# Mutating a minibinder against holo-[acyl-carrier-protein] synthase

Bacterial holo-[acyl-carrier-protein] synthase is the enzyme that attaches the phosphopantetheine arm to acyl carrier protein. The site of interest lies mostly on its beta strands, where hydrophobic side chains sit alongside polar and charged ones.

Target sequence: MIAGIGTDIVEIHRIRDVKHLDRFKKRILTSAEIEKYDAFNSKDRKLHYLAGRFAAKEAFSKAIGTGIGNLNFTDIEILNDEKGKPYINHNFKEFIAHISISHSKQNAIAYVILENI

The starting 68-residue minibinder: SSQGMGAKNPADKIILYGSATEHALAMDDREMLRAAARVLARFAKSDDPALRRFGREQLPRVRRRLAQ

Computed backbone of the complex, before any changes:
Amino acid sequence: MIAGIGTDIVEIHRIRDVKHLDRFKKRILTSAEIEKYDAFNSKDRKLHYLAGRFAAKEAFSKAIGTGIGNLNFTDIEILNDEKGKPYINHNFKEFIAHISISHSKQNAIAYVILENI
Amino acid sequence: SSQGMGAKNPADKIILYGSATEHALAMDDREMLRAAARVLARFAKSDDPALRRFGREQLPRVRRRLAQ
Repeated sequence: MIAGIGTDIVEIHRIRDVKHLDRFKKRILTSAEIEKYDAFNSKDRKLHYLAGRFAAKEAFSKAIGTGIGNLNFTDIEILNDEKGKPYINHNFKEFIAHISISHSKQNAIAYVILENI
Repeated sequence: SSQGMGAKNPADKIILYGSATEHALAMDDREMLRAAARVLARFAKSDDPALRRFGREQLPRVRRRLAQ
């Protein structure tokens, strides 16, 4: 059963221009995500990764709806499987989240579809 | 903009699910396409004429890709 949909678009330059990028990173990413972030050799890939995770977590929050506005970004964890497909770890027992993330030079775009279990 | 709300009316649903479907097709995202197919199948049976038309038009595209 479909419970909701969310989408978000994040401009890469806004992430690049964050005043305290390290603090922002730690507010958005879990420890496992930070490990992946730190493993990238390129600032550009780091920025796209961070922007993608931020967009995806925003899309997830929107798909859940307004009643869950106190969700912390670190309560949502997005990792990749062996094929590079993103998947989402979350604490909501009542549904499964399907997520897709793509990047352009200028934007990260995320879509989240929620299904009831 | 980046509102990304849960869709409330047929027009917003068409925009959001249309965007998600096009994205999933472009990325060949099979899990997202399967989720989209379930939504589009419900739209194809909707009492709302716009959702019904949208679901009936998009569902074959998604199913065809999934069959490959």

All structures and binding outcomes here come from a structure prediction model, and none is measured.

At the start, the binder's first helix lies against the target's Ile5, Thr7 and Tyr111, while its second helix covers the stretch from His98 to Ser100. Each trial mutates the incumbent, meaning the best design so far.

## Trial 1: A36L

With A36L, the design is predicted to bind far better. Ala36, in the binder's second helix, only grazes the target's Ile113, whereas leucine packs against it. The longer hydrophobic side chain probably fills space that a methyl group leaves empty. Leu36 is carried forward.

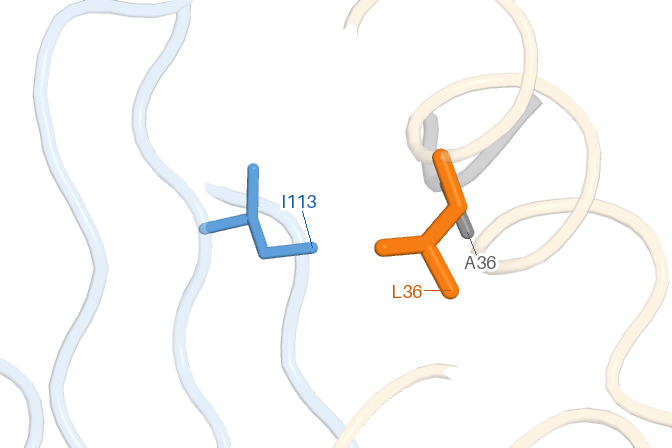
A36L beside the target's Ile113, with the old side chain in gray, the new one in orange and target residues in blue. Each close-up shows one of several predicted models, with close polar atoms joined by dashes; the text counts only contacts that most of the models share.

## Trial 2: E31S+M32F

The pair E31S+M32F is predicted to bind better. In the second helix, Glu31 rests against the target's Lys85 and hydrogen-bonds to His98; serine stays against Lys85 and bonds to it instead. Phe32 keeps methionine's contacts with the target's His98, Ile99, Ser100 and Ile113, and also reaches Tyr111. A flat ring plausibly suits this broad patch, although either mutation could account for the gain. Both join the incumbent.

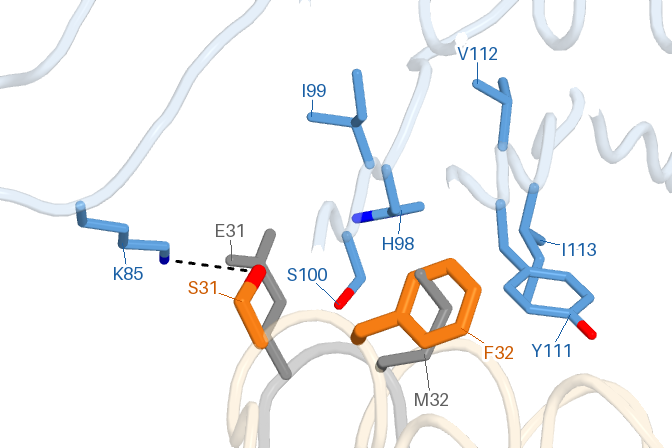
E31S+M32F among the target's Lys85, His98, Ser100, Tyr111 and Ile113.

## Trial 3: D29Q

The D29Q variant is predicted to bind far worse. Asp29, in the loop between the first two helices, hydrogen-bonds to the target's Ser100. With glutamine there, the binder cannot be placed reliably. A longer, neutral side chain may be unable to reproduce that bond's geometry.

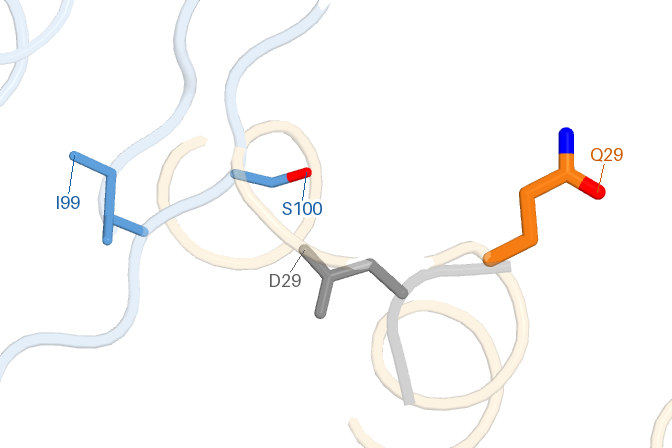
D29Q laid onto the incumbent's pose, near the target's Ile99 and Ser100.

## Trial 4: F32I

F32I gives a design predicted to bind far worse. Phenylalanine spans neighbouring target strands, from His98 to Ile113, while the isoleucine variant has no dependable bound arrangement. Hydrophobicity alone seems insufficient: isoleucine branches close to the backbone and lacks the reach of phenylalanine or methionine.

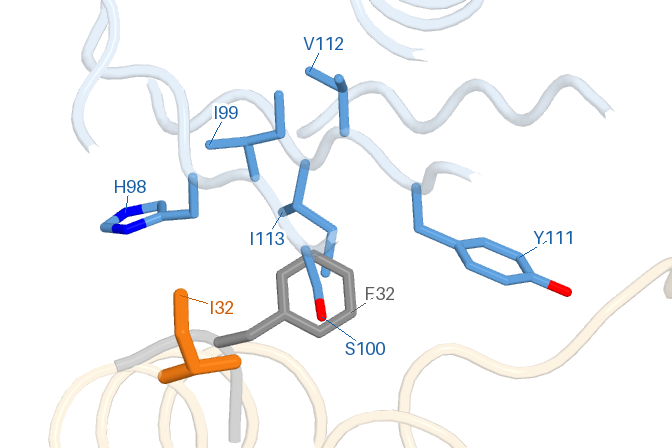
F32I overlaid on the incumbent's pose, facing the target's His98, Ser100, Tyr111 and Ile113.

## Trial 5: Y17M+S19W

Carrying Y17M+S19W, the design is predicted to bind worse. In the first helix, Met17 preserves tyrosine's contact with the target's Ile5. Trp19 still leans on the target's Tyr111 but loses serine's hydrogen bond to it.

New hydrogen bonds elsewhere, from the binder's Gln3, Gly4 and Arg38 to the target's Ile9, Asp8 and His98 respectively, do not compensate. The cost could lie in the lost bond, the added bulk or the missing ring at position 17.

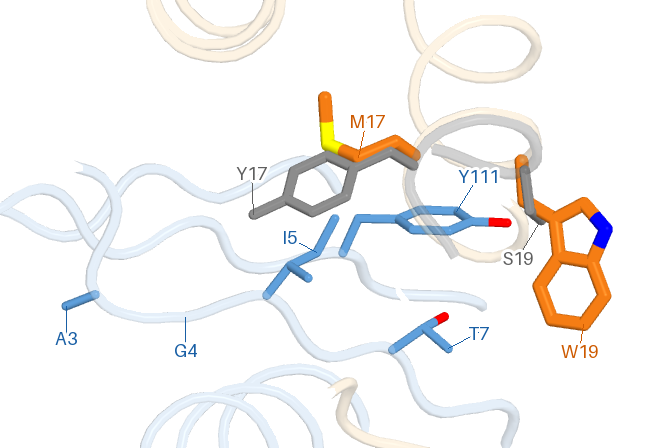
Y17M+S19W with the target's Ile5, Thr7 and Tyr111.

## Trial 6: D29P

D29P is predicted to bind far worse. Proline cannot make aspartate's hydrogen bond to the target's Ser100, and no convincing complex emerges. It may also distort the loop, but since flexible glutamine fares badly too, losing aspartate is the simpler explanation.

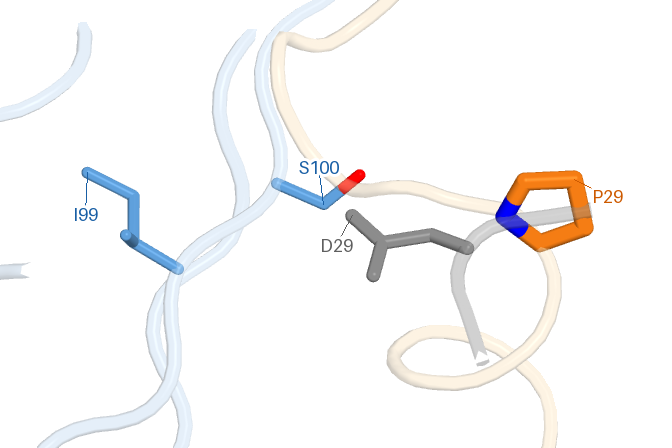
D29P placed on the incumbent's pose, beside the target's Ile99 and Ser100.

## Trial 7: S31F+F32W

The double mutant S31F+F32W is predicted to bind far worse. It gives up the serine that bonds to the target's Lys85 and enlarges the ring facing His98 and Tyr111. Adjacent bulky aromatics may crowd the interface, though the binder's position is too uncertain to show this.

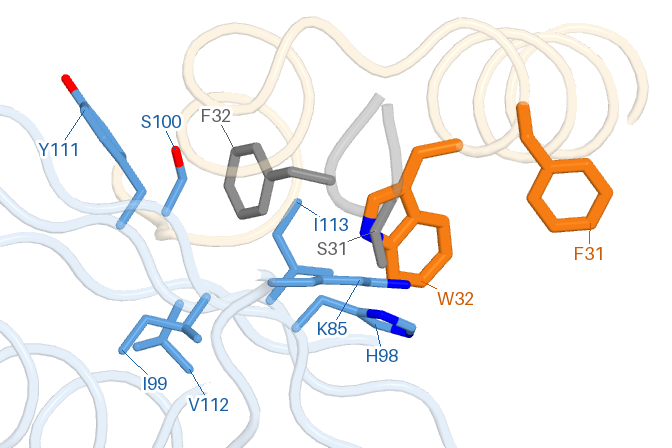
S31F+F32W superimposed on the incumbent's pose, with the target's Lys85, His98, Tyr111 and Ile113.

## Trial 8: F32S+A35L

With F32S+A35L, the binder is predicted to bind far worse. In the incumbent, Phe32 and Ala35 both touch the target's His98; the variant's contacts cannot be trusted. Serine probably leaves the hydrophobic patch uncovered, and leucine may be too large for alanine's place, but the effects cannot be separated.

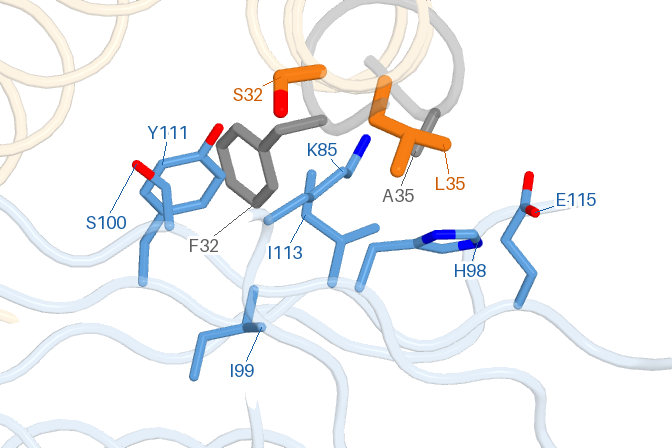
F32S+A35L near the target's His98, Tyr111, Ile113 and Glu115.

## Trial 9: F32N

The F32N design is predicted to bind far worse. A small polar amide replaces the ring lying against the target's Tyr111 and Ile113, and no reliable binding mode remains. Asparagine likely covers too little surface, and burying it without hydrogen-bond partners would be costly.

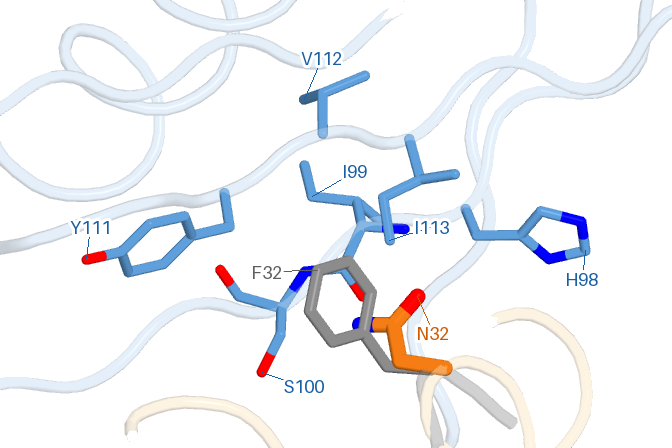
F32N laid onto the incumbent's pose, opposite the target's His98, Tyr111 and Ile113.

## Trial 10: S1M+R42Q

Together, S1M+R42Q yield a design predicted to bind far worse. The binder's Ser1 has no lasting target contact, whereas Arg42, in the second helix, hydrogen-bonds to the backbone of the target's Met1. That makes the lost arginine the likelier cause, although the variant offers no trustworthy complex to inspect.

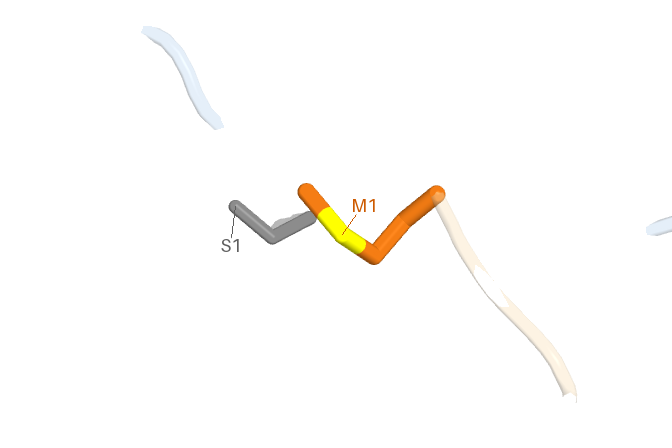
S1M overlaid on the incumbent's pose, with no target residue close enough to draw.

## Trial 11: R38M

R38M is predicted to bind about as well as the incumbent. Arg38, in the second helix, forms a salt bridge with the target's Glu115, which methionine only brushes. The bridge apparently adds little, perhaps because water competes for both charges. The incumbent keeps Arg38.

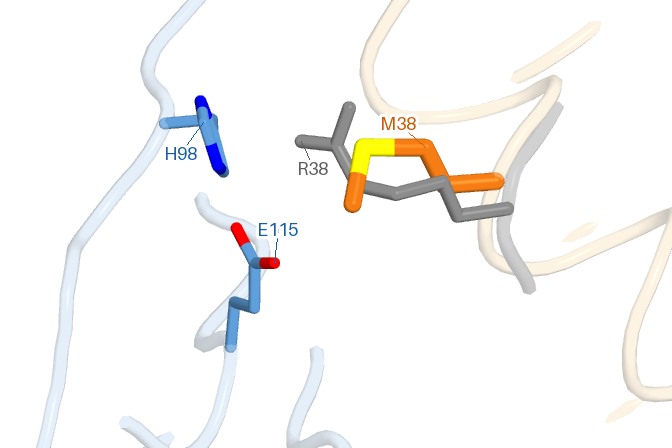
R38M beside the target's His98 and Glu115.

## Trial 12: R64E

After R64E, the design is predicted to bind better. Position 64 is in the third helix, where neither arginine nor glutamate holds a steady contact with the target, so the contacts do not explain the gain. Glu64 is carried forward.

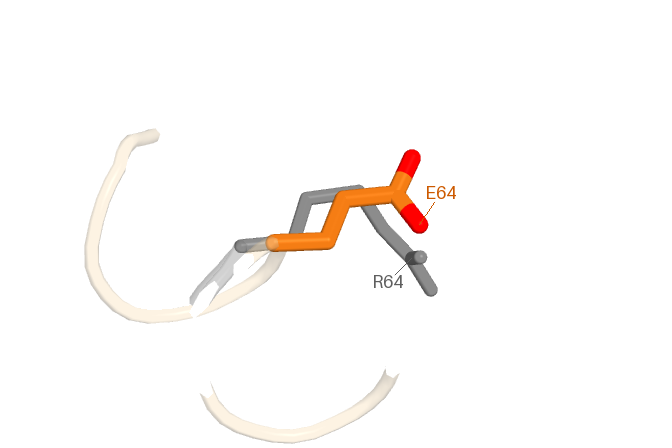
R64E, with no target residue near enough to show.

## Trial 13: S1M+L16A

S1M+L16A leaves predicted binding essentially unchanged. The binder's Ser1 skims the target's Glu58 and Lys62, while methionine settles against Ile15, Val18, Phe24 and Phe54. The binder's Gln3 and Met5 also gain backbone hydrogen bonds to the target's Ile9 and Thr7. In the first helix, Ala16 touches the target's Ile5, as leucine does.

Gains at the tail may offset thinner packing at position 16, or neither may matter much. Neither mutation is kept, but tolerance of methionine here points further toward R42Q as the problem in trial 10.

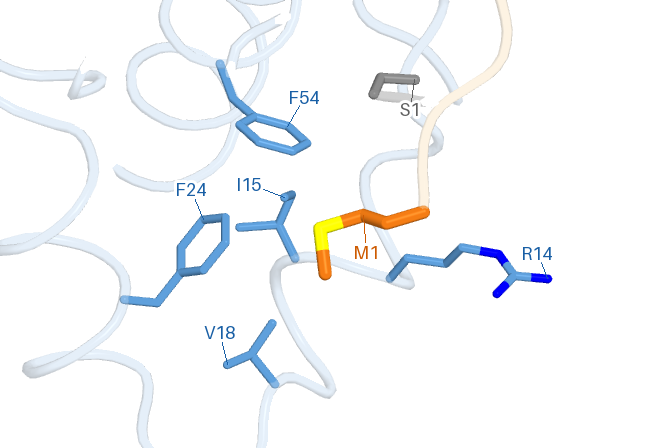
S1M with the old binder laid onto the new pose, near the target's Ile15, Val18, Phe24 and Phe54.

## Trial 14: F32T

The F32T mutant is predicted to bind far worse. Without the ring across the target's His98, Tyr111 and Ile113, the binder has no well-defined placement. Threonine is short, branched and partly polar, so it probably shares the shortcomings of isoleucine and asparagine.

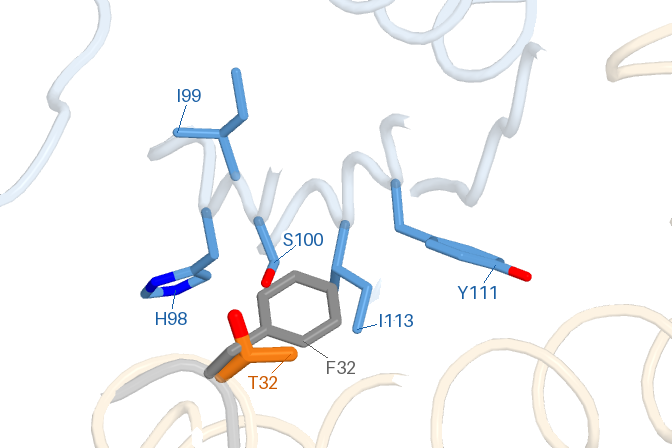
F32T superimposed on the incumbent's pose, by the target's His98, Ser100, Tyr111 and Ile113.

## Trial 15: Y17F

With Y17F, predicted binding stays about the same. Either ring packs against the target's Ile5 and Ile113, suggesting that tyrosine's hydroxyl contributes little. The binder retains Tyr17.

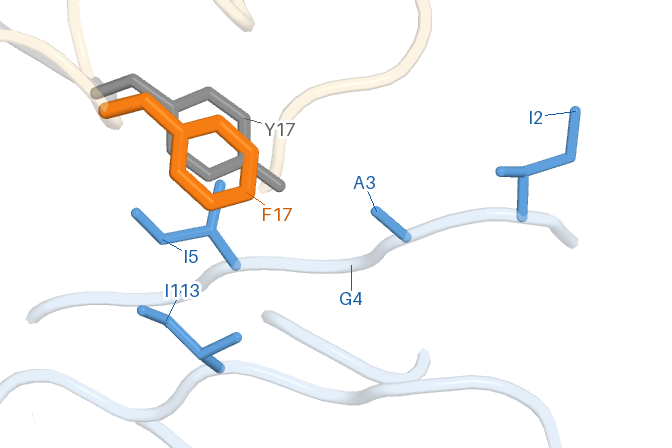
Y17F next to the target's Ile2, Ile5 and Ile113.

## Trial 16: L16W

L16W is predicted to bind worse. Leucine and tryptophan both rest on the target's Ile5, so the larger side chain finds no new partner. Given that alanine is tolerated alongside S1M, excess bulk is a plausible cause. Leu16 stays.

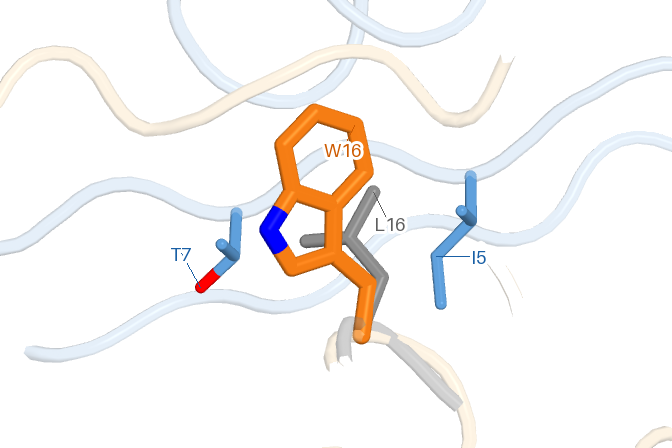
L16W beside the target's Ile5 and Thr7.

## The final design: E31S+M32F+A36L+R64E

The best design overall is the incumbent from trial 12. It carries E31S+M32F+A36L+R64E, has a confidently modelled interface and is predicted to bind far better than the start.

Final sequence: SSQGMGAKNPADKIILYGSATEHALAMDDRSFLRALARVLARFAKSDDPALRRFGREQLPRVRERLAQ

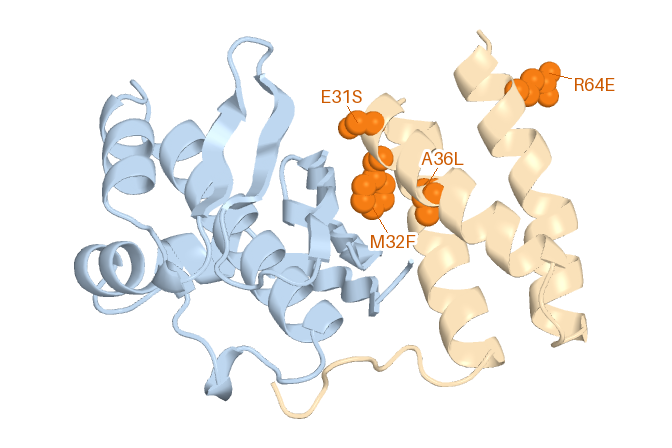
The whole final complex, with the target in pale blue, the binder in pale orange and side chains that differ from the start as orange spheres.

## What this target wants from a binder

The predictions favor hydrophobic side chains with enough reach to cover the target's strands around His98, Tyr111 and Ile113. Leucine at binder position 36 gives the clearest single gain. Position 32 does best with phenylalanine, introduced together with Ser31, and also accepts methionine. Avoid shorter branched or polar residues there, as well as the bulky pairing of Phe31 with Trp32.

Around that core, the predictions favor keeping the binder's Asp29 for its hydrogen bond to the target's Ser100. Arg42 and Ser19 also look worth preserving on the binder, though that evidence comes from paired mutations. Facing the target's Ile5, position 17 takes tyrosine or phenylalanine, while position 16 prefers leucine to tryptophan.

Visible contacts are only a partial guide. The binder's Arg38 salt bridge appears dispensable, and designs with extra tail contacts show no net gain, yet glutamate at position 64, away from the interface, improves predicted binding.